A site-specific DNA-methyltransferase (adenine-specific) poses an awkward chemical problem at this site: aromatic and aliphatic side chains lie among charged ones, spread over helices, strands and loops. A binder has to cover the greasy surface without leaving polar groups stranded. The binder here is a nanobody, numbered sequentially along its chain rather than by an antibody scheme. All structures, and all verdicts on whether binding rises, falls or holds, are computed rather than measured.

Target: MQVKSKQRVADFGEVYTNEREVNAMLDLVKDQTTNPDKTFLEPACGTGNFLVEILRRKLEAVAKRHRKIQTDYELYAVISVGSLYGIDILEDNVRECRKRLLAIFTQHYQSQFPKTYQEKCIRSAEVILSKNILHGDALELKTVKDKKDIVFTEWKPSGKQLQRRDFVYDELVNKNYDADAPEYSDEGNKPEVFKSIKDYPPIHFLELGNDNTL

Starting nanobody: QVQLVESGGGSVQAGGSLRLSCAASGSTSSIAIMGWFRQAPGKEREGVAALITGSGSTYYADSVKGRFTVSLDNAKNTVYLQMNSLKPEDTALYYCAAKSITSYKNGFYALTYYWGQGTQVTVSA

A model of the two together, with the target as the first chain:
């Protein structure tokens, strides 16, 4: 057995919390960490040492490309949060990971727009984190409390709206996801990466805190 | 998928040396970090040494710096831990671990951990 115990899934980042060491590890994929559309999922994320550094890198890239128009920065900063997923077996770790990620988002956003930032934007990031950083058992592929399938939400921009779809983590990890499949079918259609189990109505990215799906 | 198998553990007197090996199989090109953790009886698991596979950069816990060396043989997909000047405090179950970055189409990346079963190191006073 590769992993037999919940205690044995501890994150390298939890052991090596030095920022330089975490960043050296992330430099192997650094061109991907600056793209807000590239999605990162970390099972056993701990308190988020790797996810925090990925978010910092994404937000710096967002500022470089979008700082001139506040709503563009806000959209792509929110999308950057939406591109990060984590699972941890310890509820305290999940809460701390969400808190750290929200703090990084808020501090960076307020540094860019200290007089005009919107609380709605921060609330939208908080909503996303509640859906994307989950209290779960990544080995059993189940939530801890009620032992249901771990479900994540995909957040895609369409103009200033978000298209949202739920997907099952187990299906991403274990089912017919074929990395060798062609990008397009013989008829030119893109293959599905995962199967959606629920689609939500589109919503403006600033209005996630007012959505009754919370 | 990645599988890790440790070997090379054993008993040695203080001041002695051991070399641990960890052979990786499966999707080894996706491994970004390989390293060693240890757990002594009644203690929490702690990191010992790590190696970034692409750059060759290495990192060590303060308690082993200067005594332990981590290295990688790419041809064998095997990471080594050379342990010199061993102390009774180094007695522990040593685990090989890897962090893999798996790229899915449409830009989805997973940061996945893999662990070996562990190999015992015992250092007599």
């Amino acid at each position: 057995m590769q992993v037999k115990s919940k205690q044995r899934v501890a994150d390298f980042g939890e052991v090596y919390t030095n920022e330089r060491e975490v960043n050296a590890m992330l430099d192997l994929v650094k061109d991907q960490t600056t793209n807000p559309d590239k999605t990162f999922l970390e099972p056993a994320c701990g308190t988020g040492n790797f996810l925090v550094e990925i978010l910092r890198r994404k937000l710096e890239a967002v500022a470089k490309r979008h700082r001139k128009i506040q709503t563009d920065y806000e959209l792509y900063a929110v999308i950057s949060v939406g591109s990060l997923y984590g699972i941890d077996i310890l509820e305290d770790n999940v809460r701390e990971c969400r808190k750290r990620l929200l703090a990084i988002f808020t501090q960076h956003y307020q540094s860019q727009f200290p007089k005009t930032y919107q609380e709605k934007c921060i609330r939208s990031a908080e909503v996303i984190l509640s859906k994307n950083i989950l209290h779960g058992d990544a080995l059993e592929l189940k939530t801890v409390k009620d032992k249901k399938d771990i479900v994540f939400t995909e957040w895609k921009p369409s103009g200033k709206q978000l298209q949202r779809r739920d997907f099952v983590y187990d299906e991403l990890v274990n089912k017919n996801y074929d990395a060798d499949a062609p990008e397009y079918s013989d008829e030119g259609n893109k293959p599905e990466v995962f199967k959606s189990i629920k689609d939500y109505p589109p919503i403006h990215f600033l209005e996630l805190g007012n959505d009754n799906t919370l | 998928q990645v599988q890790l198998v440790e070997s090379g553990g054993g008993s040695v007197q203080a001041g002695g040396s051991l070399r641990l090996s960890c052979a990786a199989s499966g999707s080894t090109s996706s491994i970004a970090i390989m390293g060693w953790f240890r757990q002594a009886p009644g203690k929490e698991r702690e990191g010992v040494a790590a190696l970034i596979t692409g750059s060759g950069s290495t990192y060590y816990a303060d308690s082993v710096k200067g005594r332990f060396t981590v290295s990688l043989d790419n041809a064998k997909n095997t990471v080594y831990l050379q342990m010199n000047s061993l102390k009774p405090e180094d007695t522990a179950l040593y685990y090989c671990a890897a962090k893999s970055i798996t790229s899915y189409k449409n830009g989805f990346y997973a940061l996945t951990y893999y662990w070996g079963q562990g190999t015992q190191v015992t250092v007599s006073a």

Each variant is made from, and compared with, the best design so far, called the template. Replacements are always in the nanobody.

## Variant 1

Q: In CDR3, Lys99 forms a salt bridge with the target's Glu42, while Ile101, Tyr104 and Tyr109 touch target Val29, Leu172 and Phe40, respectively. Which is predicted to bind more tightly, Lys99→Arg + Ile101→Val + Tyr104→Arg + Tyr109→Ile or the template?

A: The template. The variant yields no reliable model of the complex, so its contacts cannot be read and no single replacement can be blamed.

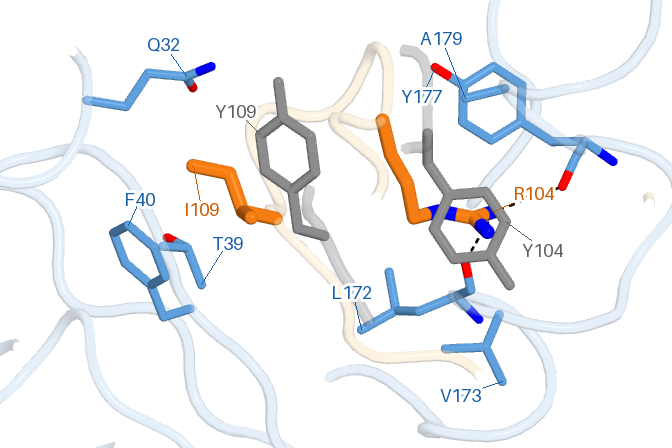
Tyr109→Ile and Tyr104→Arg near target Gln32, Phe40 and Leu172, with old side chains gray, new ones orange and target residues blue. These views use one predicted model apiece and draw its polar contacts as dashes; a bond that most other predictions lack is treated as absent in the text.

## Variant 2

Q: Leu111 in CDR3 makes a backbone hydrogen bond with the target's Leu41 and rests against its Glu42. Can Leu111→Ile be expected to out-bind the template?

A: No, it ties. Isoleucine keeps the bond and reaches target Met25 and Phe50, but the pose shifts and the nanobody's Lys99 loses its salt bridge. Gains and losses may cancel, and leucine stays.

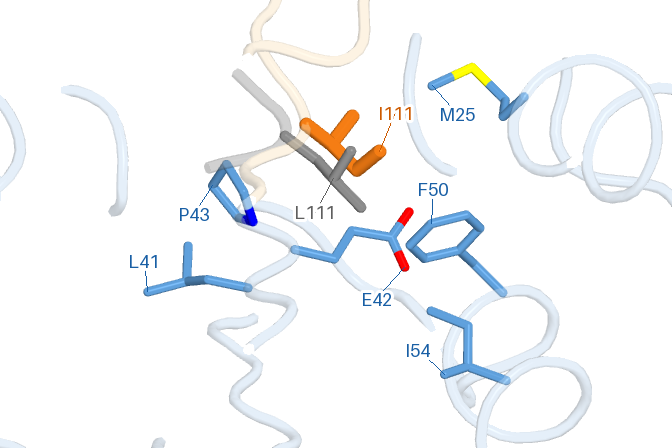
Leu111→Ile with target Met25, Leu41, Glu42 and Phe50.

## Variant 3

Q: Ile33 in CDR1 touches the target's Phe12 and Met25, and Tyr113 in CDR3 hydrogen-bonds to its Glu42. Does Ile33→Leu + Tyr113→Phe show enhanced predicted affinity?

A: No, comparable, so neither is kept. Leu33 has the same partners, and Phe113 exchanges the hydrogen bond for contact with target Phe12 and Phe50. The tyrosine hydroxyl appears dispensable.

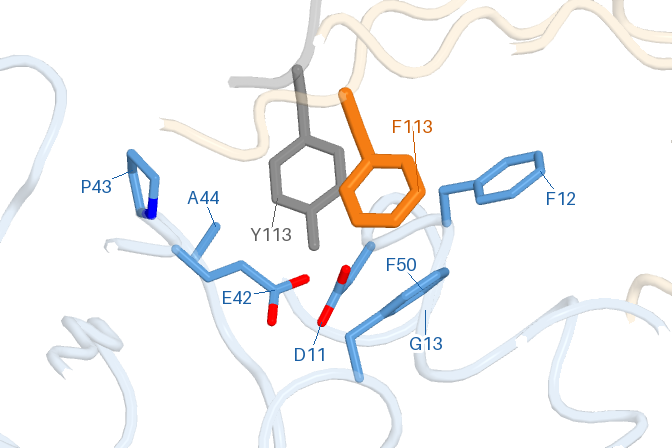
Tyr113→Phe with target Phe12, Glu42 and Phe50.

## Variant 4

Q: Lys99 lays its chain against the target's Phe12 and Phe50 and pairs its charge with target Glu42. How would you describe the predicted impact of Lys99→Phe?

A: Negative, most likely, so lysine stays. The ring meets target Met25 and Phe50 in a shifted pose, giving up Phe12 and the salt bridge. Since variant 2 loses that bridge harmlessly, the rigid ring's fit probably matters too.

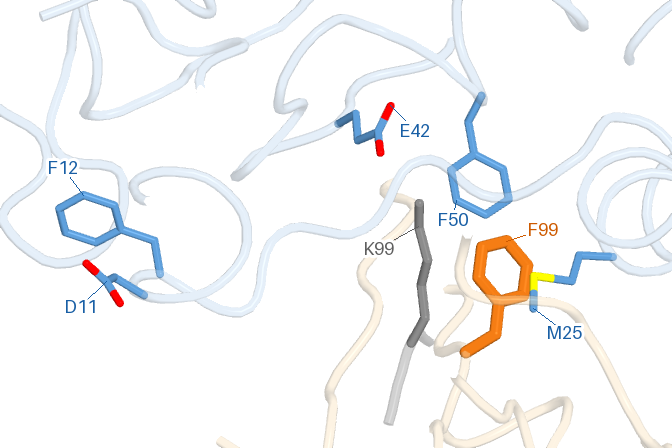
Lys99→Phe with target Phe12, Met25, Glu42 and Phe50.

## Variant 5

Q: Tyr59 in CDR2 touches the target's Glu21. In CDR3, Ala98 grazes target Phe12, Lys99 pairs with target Glu42, and Asn106 meets target Val193. Might Tyr59→Lys + Ala98→Tyr + Lys99→Tyr + Asn106→Tyr be expected to bind more poorly?

A: Yes, poorer binding is expected, and the template stands. No dependable pose emerges. An aromatic at 99 is a suspect, given variant 4, but the other replacements may contribute.

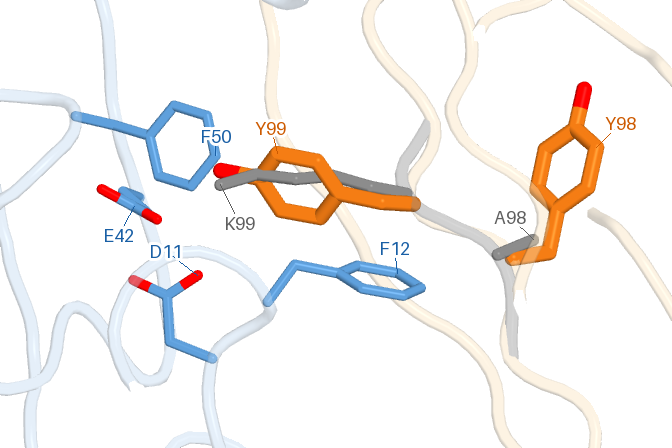
Lys99→Tyr and Ala98→Tyr, laid onto the earlier design's pose, with target Phe12, Glu42 and Phe50.

## Variant 6

Q: In CDR3, Ser103 has no steady partner, Asn106 touches the target's Val193, Phe108 lies among its Thr39, Leu41, Phe167 and Leu172, and Ala110 brushes its Leu41. Which is predicted to bind more tightly, Ser103→Arg + Asn106→Thr + Phe108→Trp + Ala110→Val or the template?

A: The variant, which becomes the template. Trp108 adds target Tyr85, Val110 settles against target Leu41 and Pro43, and Thr106 adds target Leu172 and Phe194. Arg103 hydrogen-bonds to the target backbone at Ala181 and Pro182, despite the like charge of target Lys38 nearby. Fuller hydrophobic packing plausibly helps, though the credit cannot be divided.

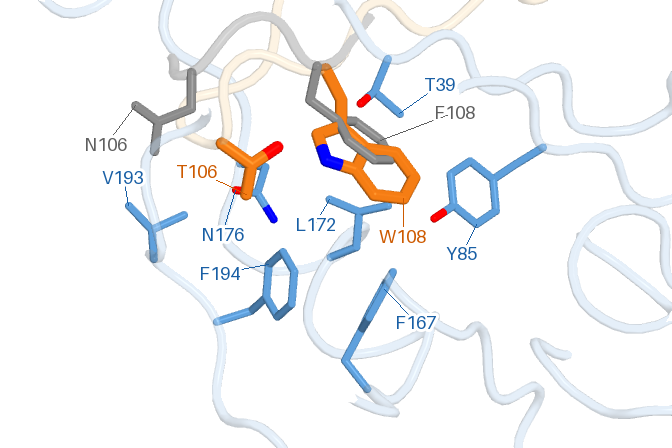
Phe108→Trp and Asn106→Thr with target Tyr85, Phe167, Leu172 and Phe194.

## Variant 7

Q: Tyr59 in CDR2 leans on the target's Glu21. Can Tyr59→Leu be expected to out-bind the template?

A: No, it ties, and tyrosine stays. Leucine touches target Tyr16 instead, apparently trading one modest contact for another.

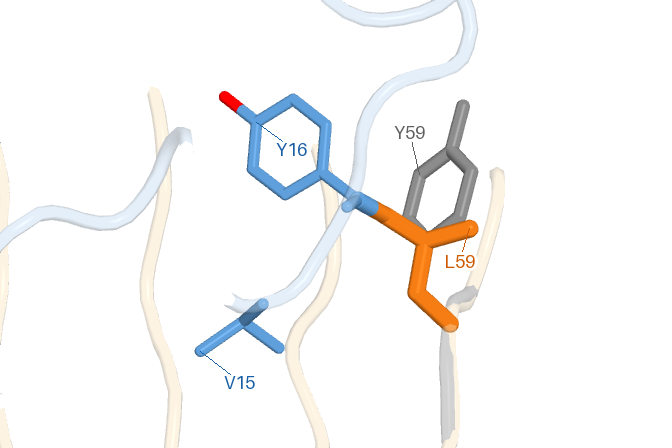
Tyr59→Leu with target Val15 and Tyr16, the old binder laid onto the new pose.

## Variant 8

Q: Tyr104 touches the target's Leu172 and Asn176, Thr106 and Trp108 adjoin its Leu172, and Val110 meets its Leu41 and Pro43. Does Tyr104→Phe + Thr106→Asn + Trp108→Phe + Val110→Ala show enhanced predicted affinity?

A: No, diminished, and it is dropped. Phe104 adds target Val173 and Tyr177, but Asn106 and Ala110 only skim the surface, and Phe108 loses target Leu41. Arg103 is still present, which suggests that the residues at 106, 108 and 110 matter as a group, although Phe104 clouds the comparison.

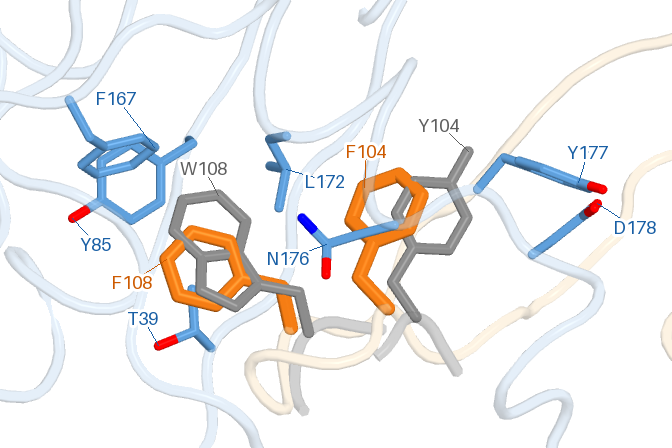
Trp108→Phe and Tyr104→Phe with target Tyr85, Phe167, Leu172 and Tyr177.

## Variant 9

Q: Ser29 in CDR1 has no lasting contact, and Ile101 in CDR3 touches the target's Val29. How would you describe the predicted impact of Ser29→Arg + Ile101→Leu?

A: Negligible, most likely, so the template is unchanged. Arg29 hardly reaches the target. Leu101 adds target Met25 and Phe50, but the pose shifts and the nanobody's Lys99 loses its salt bridge, perhaps offsetting the extra packing.

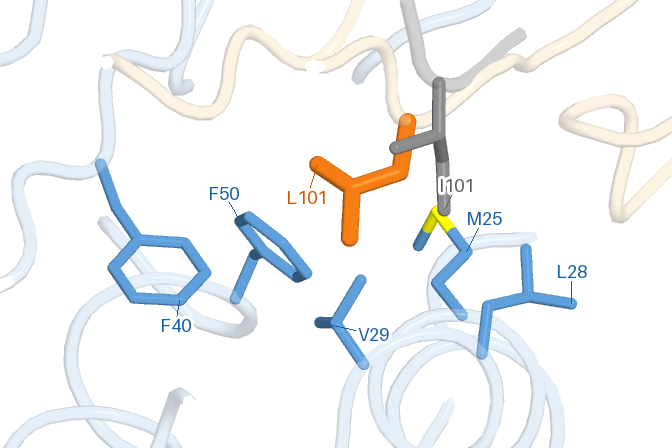
Ile101→Leu with target Met25, Val29 and Phe50.

## Variant 10

Q: Gly107 in CDR3 lightly touches the target's Thr39 and Pro191. Might Gly107→Lys be expected to bind more poorly?

A: Yes, poorer binding is expected, so glycine stays. Lysine gains a salt bridge with target Glu154 and a backbone hydrogen bond with target Thr39, while the nanobody's Thr106 loses target Phe194. The contacts do not readily explain the loss; the loop may need glycine's backbone freedom.

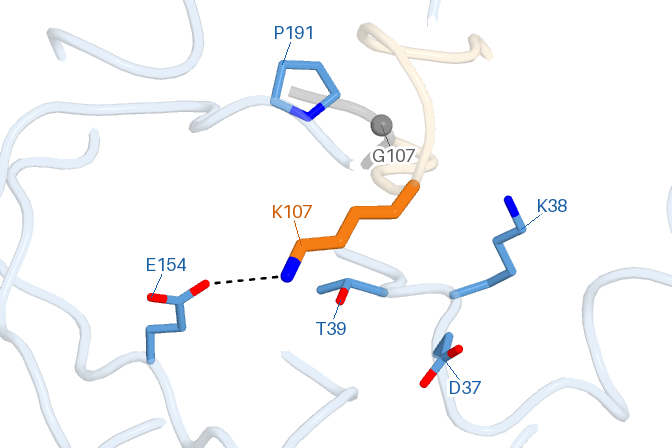
Gly107→Lys with target Thr39, Glu154 and Pro191.

## Variant 11

Q: Val110 sits against the target's Leu41 and Pro43. Which is predicted to bind more tightly, Val110→Leu or the template?

A: The template. Leucine keeps both partners, but the nanobody's Trp108 loses target Leu41. The longer side chain probably crowds a space that valine already fills.

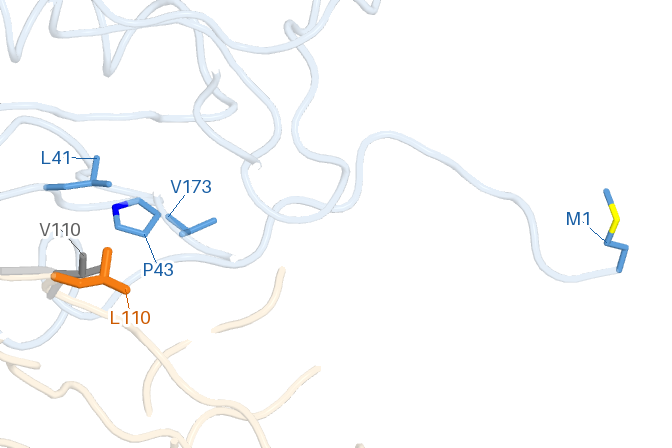
Val110→Leu with target Leu41, Pro43 and Val173.

## Variant 12

Q: Tyr113 now rests on the target's Phe12. Can Tyr113→Glu be expected to out-bind the template?

A: Yes, it can, and it becomes the template. Glutamate keeps the Phe12 contact but lies near target Asp11, a like charge, so its own contacts do not explain the gain. The pose shifts, and the nanobody's framework Arg45 no longer sits close to target Arg8. Losing the ring may let the nanobody seat better.

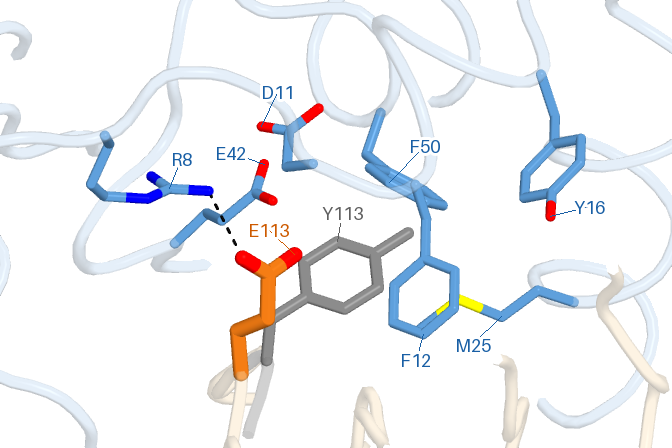
Tyr113→Glu with target Arg8, Asp11 and Phe12.

## Variant 13

Q: Ile33 in CDR1 now touches only the target's Phe12. Does Ile33→Ala show enhanced predicted affinity?

A: Yes, enhanced, and alanine is carried forward. Though smaller, it touches both Phe12 and Met25 of the target, while the nanobody's Ile52 gains target Glu21 and its Ser27 bonds to the backbone of target Ala179. Less bulk probably allows a closer approach, which would fit the lack of gain with leucine in variant 3.

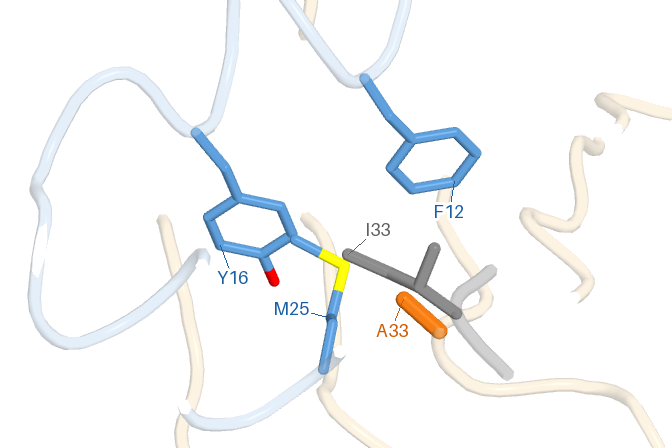
Ile33→Ala with target Phe12, Tyr16 and Met25.

## Variant 14

Q: Ile52 in CDR2 touches the target's Tyr16, Glu21, Ala24 and Met25. Tyr109 covers target Val29, Gln32 and Phe40 and hydrogen-bonds to target Asp186. How would you describe the predicted impact of Ile52→Leu + Tyr109→His?

A: Negative, most likely, and both are discarded. Leu52 loses target Glu21 and Ala24. His109 keeps its backbone pairing but loses target Val29 and Asp186. Thinner packing at either position could be responsible.

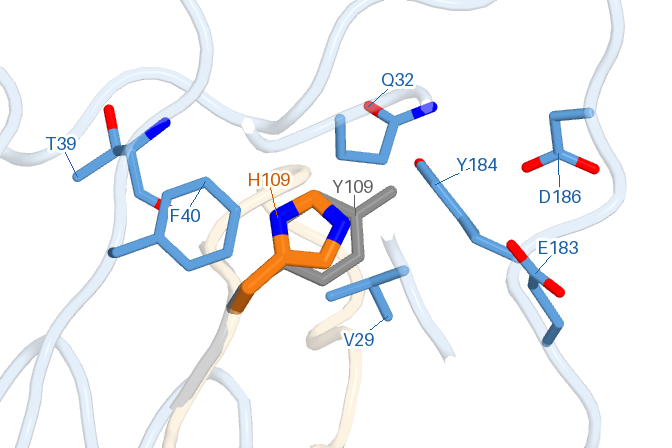
Tyr109→His with target Val29, Gln32, Phe40 and Asp186.

## Variant 15

Q: In CDR2, Leu51 grazes the target's Tyr16 and Ile52 spans its Tyr16, Glu21, Ala24 and Met25. In CDR3, Ala97 touches target Phe12 and Arg103 forms a salt bridge with target Asp186. Might Leu51→Gly + Ile52→Leu + Ala97→Val + Arg103→Gly be expected to bind more poorly?

A: Yes, poorer binding is expected, so the template remains. The pose shifts, neither glycine holds a contact, and Leu52 loses target Tyr16 and Glu21, while Val97 keeps target Phe12. Removing arginine's polar bonds and loosening CDR2 are both plausible causes.

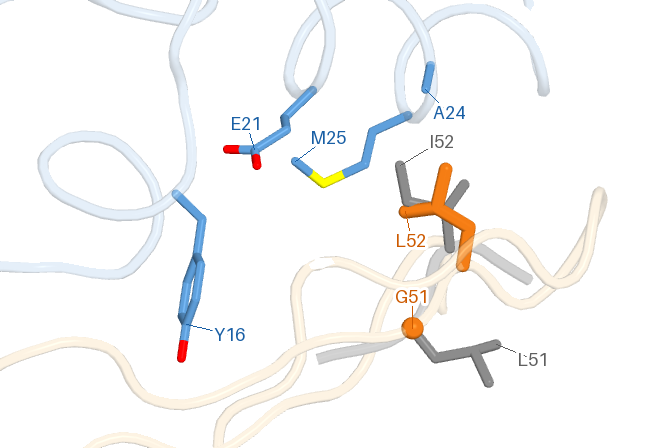
Ile52→Leu and Leu51→Gly with target Tyr16, Glu21, Ala24 and Met25.

## Variant 16

Q: In CDR3, Thr102 has no stable partner, while Leu111 pairs its backbone with the target's Leu41 and touches its Glu42 and Phe50. Which is predicted to bind more tightly, Thr102→Ile + Leu111→Ile or the template?

A: The variant, now the template. Ile102 has no steady contact either, and Ile111 keeps the same partners, so contacts offer no explanation. Isoleucine's β-branching may favor an extended backbone at 111, but that replacement alone tied in variant 2, so any benefit would depend on Ile102 or the altered template.

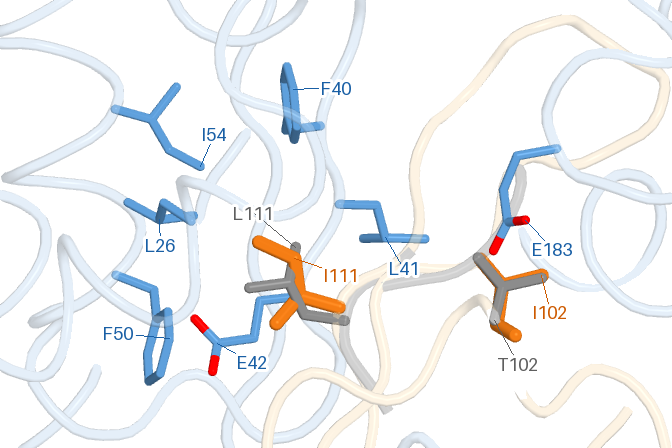
Leu111→Ile and Thr102→Ile with target Leu41, Glu42, Phe50 and Glu183.

## Variant 17

Q: Ile31 in CDR1 brushes the target's Leu28, and Ile101 touches its Leu26 and Val29. Can Ile31→Leu + Ile101→Val be expected to out-bind the template?

A: No, it falls far short and is dropped. Leu31 stays marginal, Val101 no longer reaches target Leu26, and the nanobody's Ile111 loses target Phe50. Shortening 101 probably leaves a hydrophobic gap, consistent with leucine being tolerated there in variant 9, though Leu31 cannot be cleared.

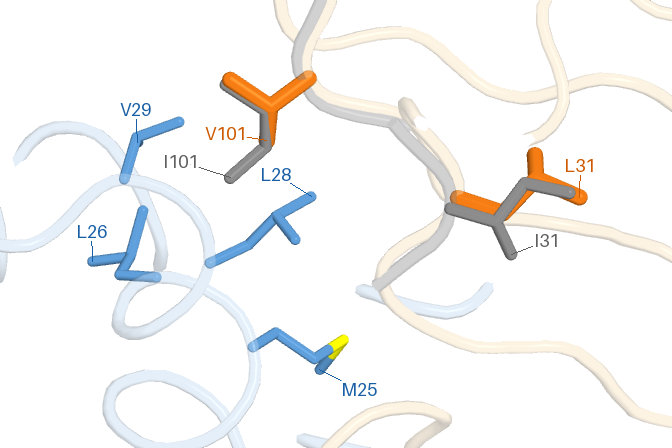
Ile101→Val and Ile31→Leu with target Leu26, Leu28 and Val29.

## Variant 18

Q: Tyr109 lies against the target's Val29, Gln32 and Phe40 and pairs its backbone with target Thr39 and Leu41. Does Tyr109→Leu show enhanced predicted affinity?

A: No, comparable, and tyrosine stays. Leucine preserves all these contacts and adds target Lys38. The position seems to need backbone pairing and hydrophobic cover more than an aromatic ring.

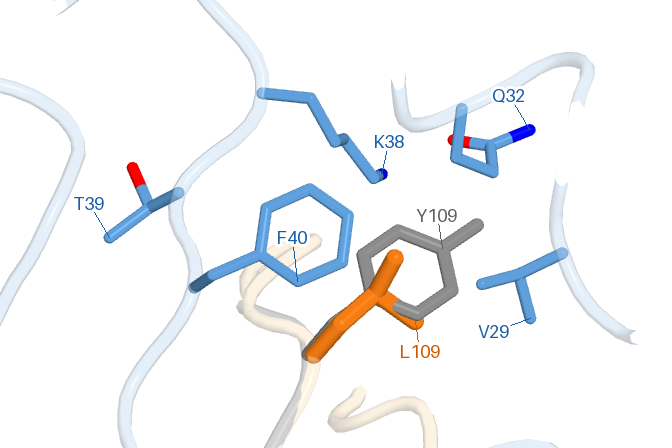
Tyr109→Leu with target Val29, Gln32, Lys38 and Phe40.

## What the target wants

The best design is variant 16, carrying Ile33→Ala + Thr102→Ile + Ser103→Arg + Asn106→Thr + Phe108→Trp + Ala110→Val + Leu111→Ile + Tyr113→Glu. It is predicted to bind far better than the starting nanobody, with a confidently modelled interface.

Final sequence: QVQLVESGGGSVQAGGSLRLSCAASGSTSSIAAMGWFRQAPGKEREGVAALITGSGSTYYADSVKGRFTVSLDNAKNTVYLQMNSLKPEDTALYYCAAKSIIRYKTGWYVITEYWGQGTQVTVSA

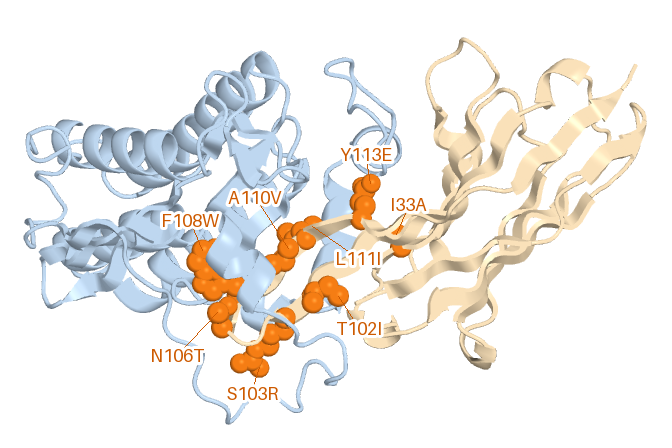
The whole final complex, with the target pale blue, the binder pale orange and side chains that differ from the start as orange spheres.

The predictions favor a CDR3 whose backbone at 109 and 111 pairs with the target strand at Thr39 and Leu41. Around that pairing they favor Trp108 against target Tyr85, Phe167 and Leu172, a compact Val110 against target Pro43, tyrosine or leucine at 109, and isoleucine or leucine at 101 beside target Val29. Thr106, Arg103, Ile102 and Ile111 belong to the favored design, though like Trp108 they bring gains only in combination.

Near target Phe12, the predictions favor a flexible Lys99 that reaches target Glu42, a small residue at 33, and glutamate rather than tyrosine at 113. In CDR2, Ile52 covers target Tyr16 and Met25.

They disfavor an aromatic at 99, lysine in place of Gly107, leucine at 110 and, less certainly, valine at 101 or leucine at 52. Across this site, modelled binding seems to follow how well a side chain fits more than its bulk or the promise of an extra salt bridge.